Client: The target is a bacterial dinitrogenase iron-molybdenum cofactor biosynthesis domain-containing protein. Its site mixes greasy side chains with acids and lysines, so an antibody has to cover hydrophobic surface without burying unpaired charges.

Target: MDKIALIRIAVPTNDEVNIFPKMLGMADKMFIYEINEVQIKLIEKRNNPYAKTQQHLKTLDVYELLHDCEIIISAHIGKKGIQRLQERGVKLMYKKGNIQKALQDIL

Starting Fv: VH: QVQLVQSGAEVKKPGASVKVSCKASGYTLTGNFLNWVRQAPGQGLEWIGVIFPQFDIEWLDQKFKDRVTITVDKSTSTAYMELSSLRSEDTAVYYCARTSIRKKPRSYWGQGTLVTVSS VL: EIVLTQSPATLSLSPGERATLSCRASESLLYNGINFLNWFQQKPGQPPKLLIHAASSLASGVPSRFSGSGSGTDFTLTISSLEPEDFAVYFCQQTYSRPRTFGGGTKVEIK

In silico complex, binder last:
Amino acid sequence: MDKIALIRIAVPTNDEVNIFPKMLGMADKMFIYEINEVQIKLIEKRNNPYAKTQQHLKTLDVYELLHDCEIIISAHIGKKGIQRLQERGVKLMYKKGNIQKALQDIL
Amino acid sequence: QVQLVQSGAEVKKPGASVKVSCKASGYTLTGNFLNWVRQAPGQGLEWIGVIFPQFDIEWLDQKFKDRVTITVDKSTSTAYMELSSLRSEDTAVYYCARTSIRKKPRSYWGQGTLVTVSS
Amino acid sequence: EIVLTQSPATLSLSPGERATLSCRASESLLYNGINFLNWFQQKPGQPPKLLIHAASSLASGVPSRFSGSGSGTDFTLTISSLEPEDFAVYFCQQTYSRPRTFGGGTKVEIK
Repeated sequence: MDKIALIRIAVPTNDEVNIFPKMLGMADKMFIYEINEVQIKLIEKRNNPYAKTQQHLKTLDVYELLHDCEIIISAHIGKKGIQRLQERGVKLMYKKGNIQKALQDIL
Repeated sequence: QVQLVQSGAEVKKPGASVKVSCKASGYTLTGNFLNWVRQAPGQGLEWIGVIFPQFDIEWLDQKFKDRVTITVDKSTSTAYMELSSLRSEDTAVYYCARTSIRKKPRSYWGQGTLVTVSS
Repeated sequence: EIVLTQSPATLSLSPGERATLSCRASESLLYNGINFLNWFQQKPGQPPKLLIHAASSLASGVPSRFSGSGSGTDFTLTISSLEPEDFAVYFCQQTYSRPRTFGGGTKVEIK
């Protein structure tokens, strides 16, 4: 039923340039990219309302924030987070450093 | 620099299967979309499916879903497309192809594999 | 699935002439300001070669006499002055939805 041939990628970040160096759920923002056979494009700078609270211990809320993403590129993801994401078929890529370099590595 | 080299021509009988290989050099298969496309003699192009090997994500045209398997051997940088229950209508040149989505896009196609299905 | 209709089926021209090739999609190919339409050239016995991506962006190594235009459902490939190597078949392709589809082609032949 889905007509648009897109894959959505989430990247946690605070400085908008680098992948957030700590746990996924602690990042201030999630940059949402769309990739297809034409391009990869930033489509949303999504706020993470759970970044600075103990809410990161409630992993469901963070992963519902990213419900529309098929791929997550992050430096770290908690063990329970990994399990939850894999149960949903979400693909994980562990990377540190520059976001644009990490995106080039998947092309 | 980037090359996609396909296996040689095949002659098959109806009901058999064929497995076409596509070996990449000059880049890793895991980093981009790889498409399979066919072209019947004297006719246009028909998309079969695509795989994104980095994440093992694939899509197949519905008309082939029951008969086509697309796989990648990452250690050899070789992709495979297997088509089963062959019919005479499956006679075609089969291509693997990728498009680099960098700033200036490039398209890389294998040389093609002729599959002939004859009774 | 999205149908692409190319016209004319055959275009008979001489070197130096301008070629104008049409591709019409059964649904809009526009998403977030981008048209998901490619143009390919194919010569006998060869695989297709990408000329234009995203309706109007020239692919690497393609001469500037090639240009693409249009949006939504109507697209045009223009060859400003035909060279001998430009006599070939041209296909449009949509990458908006799955399955990916191709037009039936326009053969540009020497008059």

Consultant: The structures and outcomes here are all computed, not measured. Numbering is sequential along each chain, rather than by an antibody scheme. Each candidate is built on and compared with the parent, the best design so far, and edits carry forward only when I say so.

Client: What does light-chain Thr95 to Phe do in CDR-L3?

Consultant: It scores level with the parent. Threonine only grazes the target, while the ring rests against target Glu37 and Val38, but the added contact brings no clear gain.

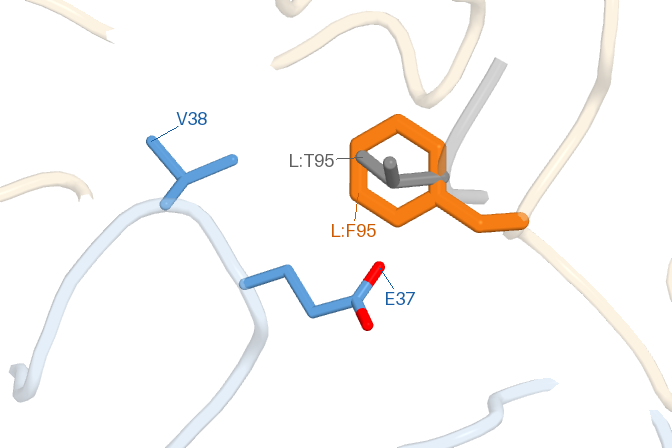
Light-chain Thr95 to Phe beside target Glu37 and Val38, with the old side chain gray, the new orange and the target blue. Only one of the repeated predictions is pictured each time, with dashes for its possible hydrogen bonds; only those that persist from model to model count as bonds in the text.

Client: And heavy-chain Ile57 to Tyr and Thr99 to Lys, with light-chain Tyr31 to Asn?

Consultant: Predicted affinity is lower. Tyr57 and Lys99 hydrogen-bond to the target backbone, but position 57 leaves target Ile71 and Lys91, and the shorter Asn31 loses target Leu6 and Glu34. The lost packing may outweigh the new bonds, though no single edit can be blamed.

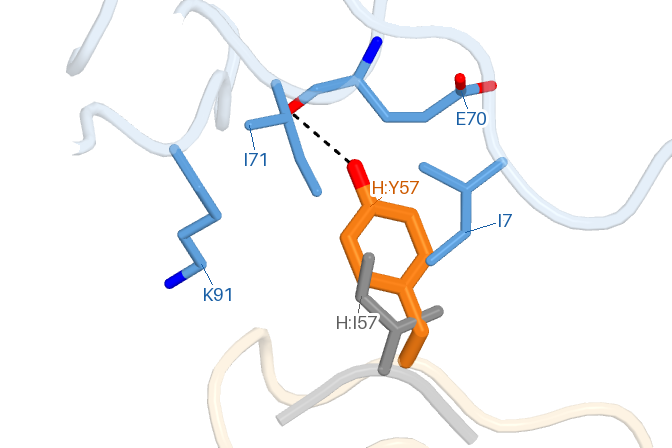
Heavy-chain Ile57 to Tyr near target Ile7, Glu70, Ile71 and Lys91.

Client: What about light-chain Tyr96 to Leu?

Consultant: It is predicted to be harmless. The ring's packing on target Lys3 and Ile4 goes, but the backbone hydrogen bond to target Ala5, which needs no ring, survives.

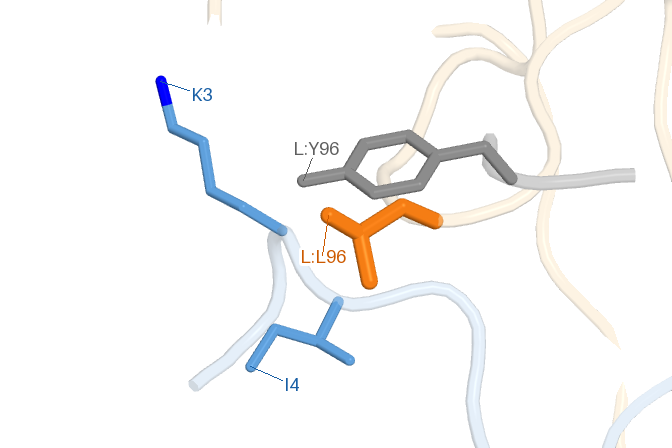
Light-chain Tyr96 to Leu near target Lys3 and Ile4.

Client: Heavy-chain Phe55 to Trp, in CDR-H2?

Consultant: That scores far below the parent. Phenylalanine lies against target Ile71, Lys91, Met93 and Ile106. Tryptophan may be too bulky there, but it cannot be placed reliably, so that is a guess.

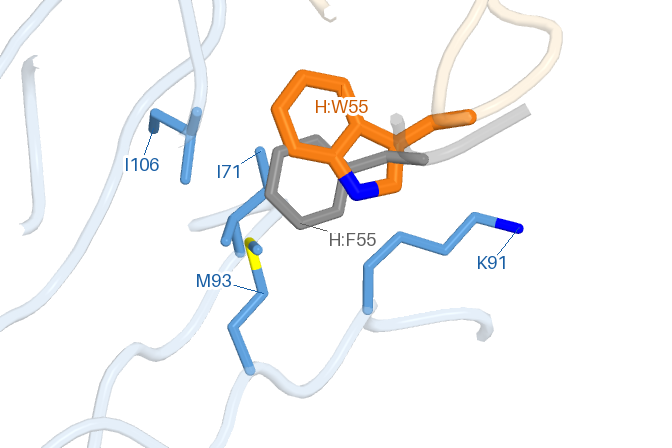
Heavy-chain Phe55 to Trp near target Ile71, Lys91, Met93 and Ile106.

Client: And heavy-chain Phe55 to Met?

Consultant: The modelled interaction gets weaker. Methionine keeps target Ile71 and Lys91 but loses Met93 and Ile106, suggesting that a slim, flexible chain covers this patch less well than a flat ring.

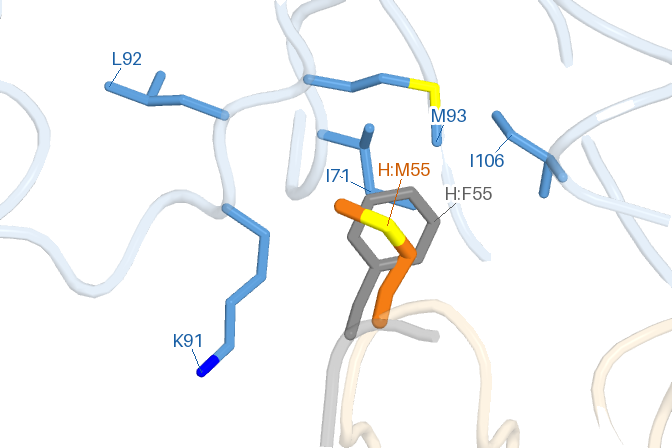
Heavy-chain Phe55 to Met near target Ile71, Lys91, Met93 and Ile106.

Client: Suppose heavy-chain Glu58 to Ile joins light-chain Thr95 to Phe and Tyr96 to Leu?

Consultant: This candidate scores above the parent, and all three edits carry forward. Phe95 again meets target Glu37 and Val38, while Leu96 only brushes the target. Heavy-chain position 58 makes no lasting contact before or after. Each light-chain edit is neutral alone, so either Ile58 or the combination may be responsible; the contacts don't settle it.

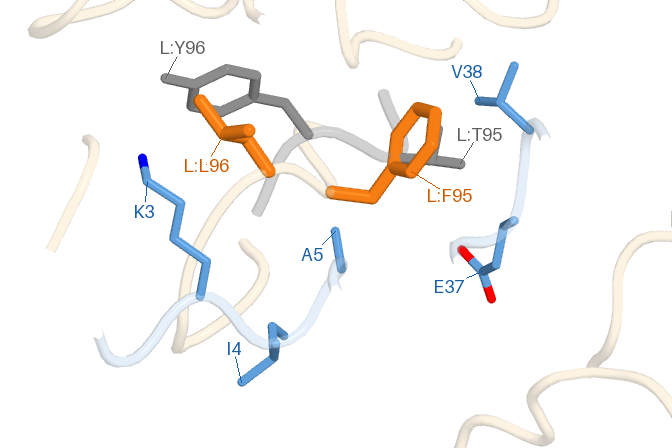
Light-chain Tyr96 to Leu and Thr95 to Phe near target Lys3, Ile4, Ala5, Glu37 and Val38.

Client: What happens with light-chain Pro99 to Thr, in CDR-L3?

Consultant: Predicted affinity is higher, and this becomes the parent. Proline has no steady partner, whereas threonine hydrogen-bonds to target Asp2 through both backbone and side chain. Light-chain Ser97 now bonds to Asp2 too. Removing proline frees a backbone NH and may let the loop settle better, which could matter more than the hydroxyl.

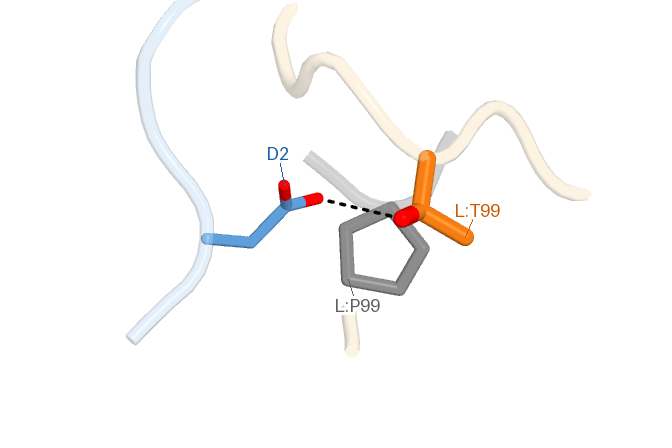
Light-chain Pro99 to Thr beside target Asp2.

Client: Heavy-chain Trp59 to Phe, in CDR-H2?

Consultant: It is computed to be unfavorable. Tryptophan spans target Ala5, Leu6 and Ile7, while phenylalanine reaches only Ala5. This nonpolar stretch seems to need the broader ring.

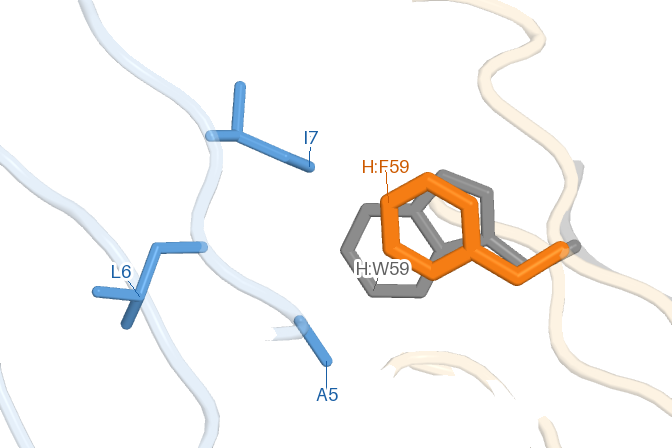
Heavy-chain Trp59 to Phe near target Ala5, Leu6 and Ile7.

Client: How about heavy-chain Phe33 to Met, in CDR-H1?

Consultant: It scores below the parent. The ring covers target Ile7, Asn36 and Glu37, but methionine retains just Glu37, probably leaving the hydrophobic Ile7 less buried.

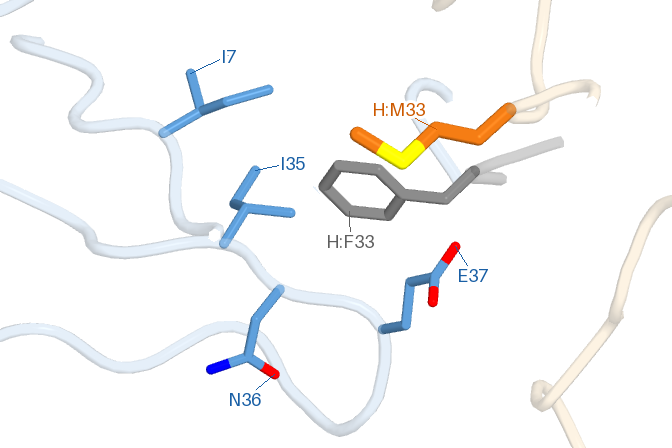
Heavy-chain Phe33 to Met near target Ile7, Ile35, Asn36 and Glu37.

Client: Light-chain Leu96 to Ser?

Consultant: Predicted affinity is about the same. Packing on target Ile4 disappears, while the backbone bond to Ala5 holds. With tyrosine, leucine and serine all tolerated, this position appears to work mainly through its backbone.

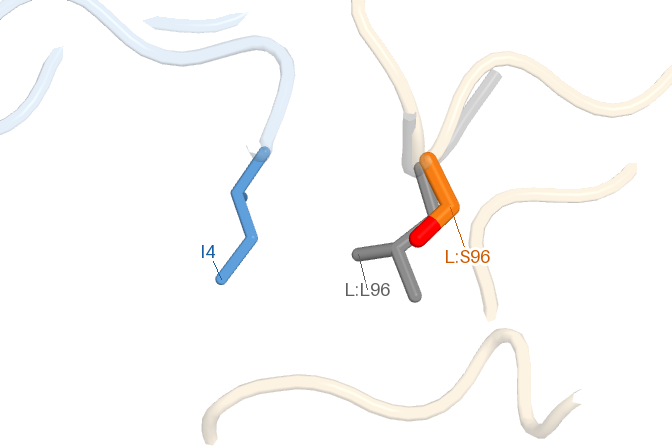
Light-chain Leu96 to Ser beside target Ile4.

Client: What of heavy-chain Ile101 to Val, with light-chain Phe36 to Tyr and Ser97 to Gly?

Consultant: Together they are predicted to be harmful. In CDR-H3, the shorter valine keeps target Val38 but loses Glu37. Tyr36 adds a hydrogen bond to target Asn36, while Gly97 gives up target Asp2. This candidate cannot separate their effects.

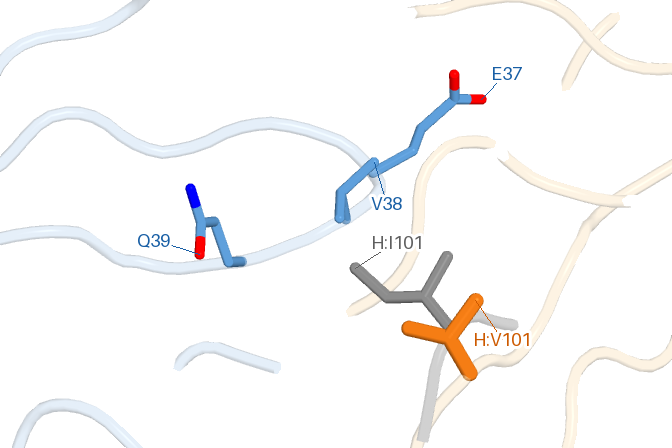
Heavy-chain Ile101 to Val near target Glu37, Val38 and Gln39.

Client: And light-chain Ser97 to Gly alone?

Consultant: The modelled interaction weakens, so this edit could account for the previous result. Serine's bond to target Asp2 goes, as do backbone bonds from light-chain Leu96 to target Ala5 and light-chain Arg98 to Asp2. Glycine plausibly loosens the whole loop.

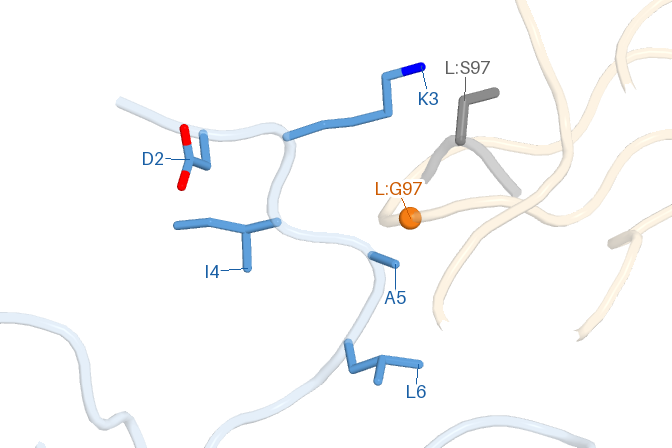
Light-chain Ser97 to Gly near target Asp2 through Leu6.

Client: Light-chain Thr99 to Asn?

Consultant: It is computed to be neutral. Asparagine hardly reaches target Asp2, and its neighbors lose their bonds to that residue too. The contacts don't explain the tie, but it suggests that the earlier gain comes largely from removing proline.

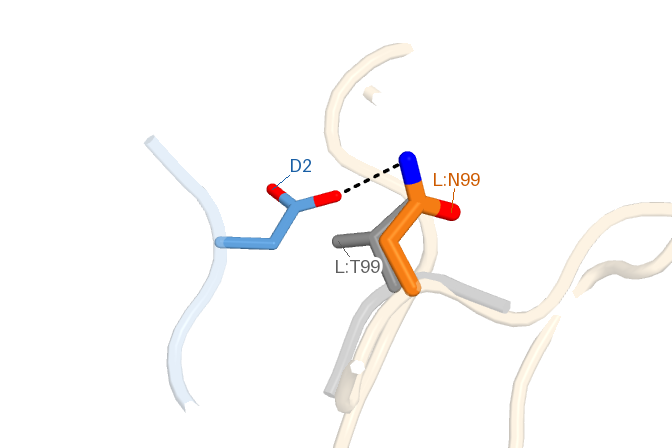
Light-chain Thr99 to Asn beside target Asp2.

Client: How does heavy-chain Trp59 to Leu fare?

Consultant: Predicted affinity is much lower. Leucine loses target Leu6 and Ile7 and merely skims Ala5, and CDR-L3 sheds contacts with target Asp2. Alongside the phenylalanine result, this suggests a cost that grows as the side chain shrinks.

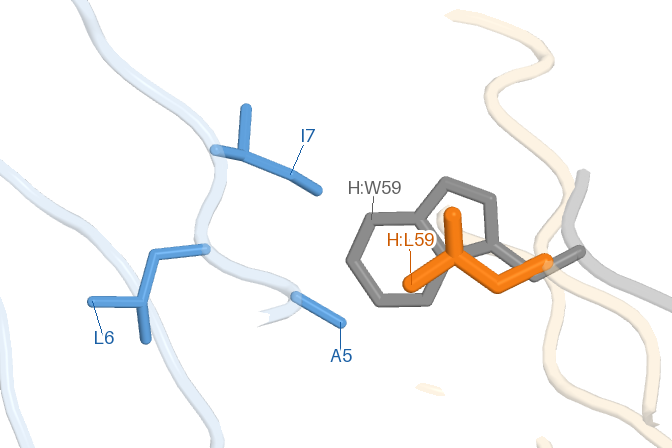
Heavy-chain Trp59 to Leu near target Ala5, Leu6 and Ile7.

Client: Heavy-chain Ile57 to Tyr, with light-chain Tyr31 to Lys and Phe36 to Leu in CDR-L1?

Consultant: This candidate scores far below the parent. In the parent, Ile57 lies on target Ile7, Ile71 and Lys91; Tyr31 on target Ile4, Leu6 and Glu34; and Phe36 on target Asn36 and Val38. The new arrangement is too uncertain to show what replaces that packing.

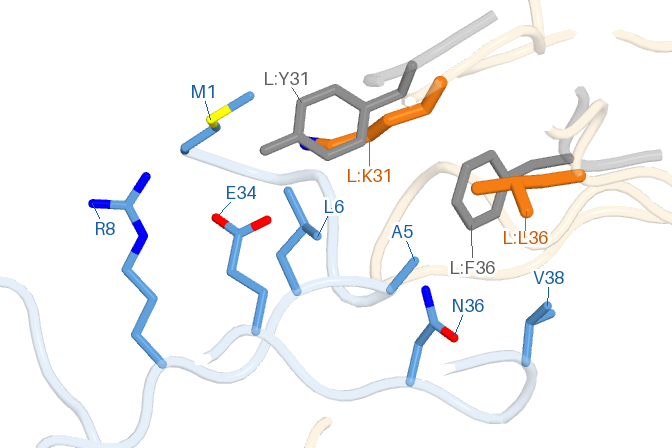
Light-chain Tyr31 to Lys and Phe36 to Leu near target Leu6, Arg8, Glu34, Asn36 and Val38.

Client: What about heavy-chain Phe55 to Tyr, with light-chain Leu96 to Ile and Arg98 to Ser?

Consultant: The set is computed to be strongly unfavorable. Tyr55 gains a backbone bond to target Lys91 but loses Ile106, and Ile96 keeps its bond to target Ala5. Ser98 lacks arginine's salt bridge to target Glu70 and its packing on Lys3 and Ala5. Positions 55 and 98 are the likelier causes, though neither edit is isolated.

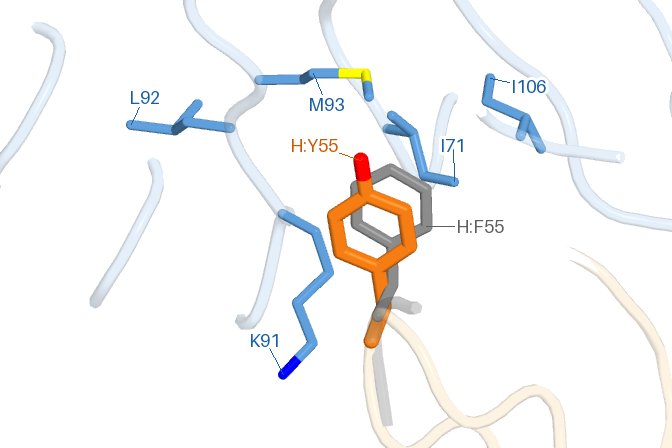
Heavy-chain Phe55 to Tyr near target Ile71, Lys91, Met93 and Ile106.

Client: And heavy-chain Asn35 to Lys, with light-chain Asn32 to Trp and Ile34 to Tyr?

Consultant: The modelled interaction gets much weaker. In CDR-L1, Trp32 presses on target Glu34, Lys41 and Ile43, which asparagine only grazes, and Tyr34 adds target Gln39. In CDR-H1, Lys35 loses asparagine's hydrogen bond to target Glu37 and forms no salt bridge instead. A stranded charge or crowding by the rings could be responsible.

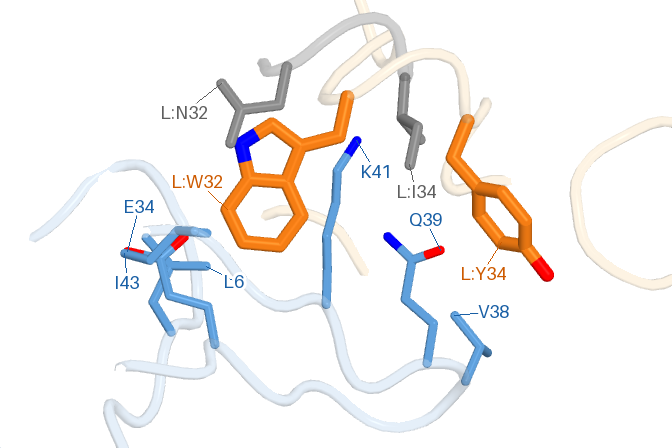
Light-chain Asn32 to Trp and Ile34 to Tyr near target Glu34, Val38, Gln39, Lys41 and Ile43.

Client: Which design is best overall?

Consultant: The one with heavy-chain Glu58 to Ile and light-chain Thr95 to Phe, Tyr96 to Leu and Pro99 to Thr. It scores far above the start, and its interface is predicted with moderate confidence.

Final Fv: VH: QVQLVQSGAEVKKPGASVKVSCKASGYTLTGNFLNWVRQAPGQGLEWIGVIFPQFDIIWLDQKFKDRVTITVDKSTSTAYMELSSLRSEDTAVYYCARTSIRKKPRSYWGQGTLVTVSS VL: EIVLTQSPATLSLSPGERATLSCRASESLLYNGINFLNWFQQKPGQPPKLLIHAASSLASGVPSRFSGSGSGTDFTLTISSLEPEDFAVYFCQQFLSRTRTFGGGTKVEIK

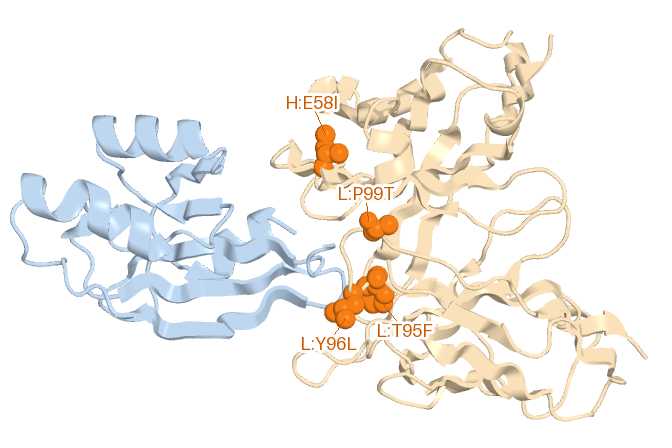
The final complex, with the target pale blue, the binder pale orange and the changed side chains as orange spheres.

Client: So what does this target want from a binder?

Consultant: The predictions favor well-fitted heavy-chain aromatics on its hydrophobic surface: Phe55 against target Ile71, Met93 and Ile106, Trp59 along target Ala5 to Ile7, and Phe33 over target Ile7. In the light chain they favor Ser97 and a small polar residue in place of proline at 99, while position 96 tolerates varied side chains.

They also support keeping heavy-chain Asn35 as a polar partner for target Glu37, light-chain Arg98 for target Glu70, and the packing of heavy-chain Ile57 and light-chain Tyr31, though that evidence comes only from combined edits. They disfavor shrinking those heavy-chain rings, enlarging heavy-chain Phe55 to Trp, and putting glycine at light-chain 97. Extra contacts alone do not reliably raise predicted affinity.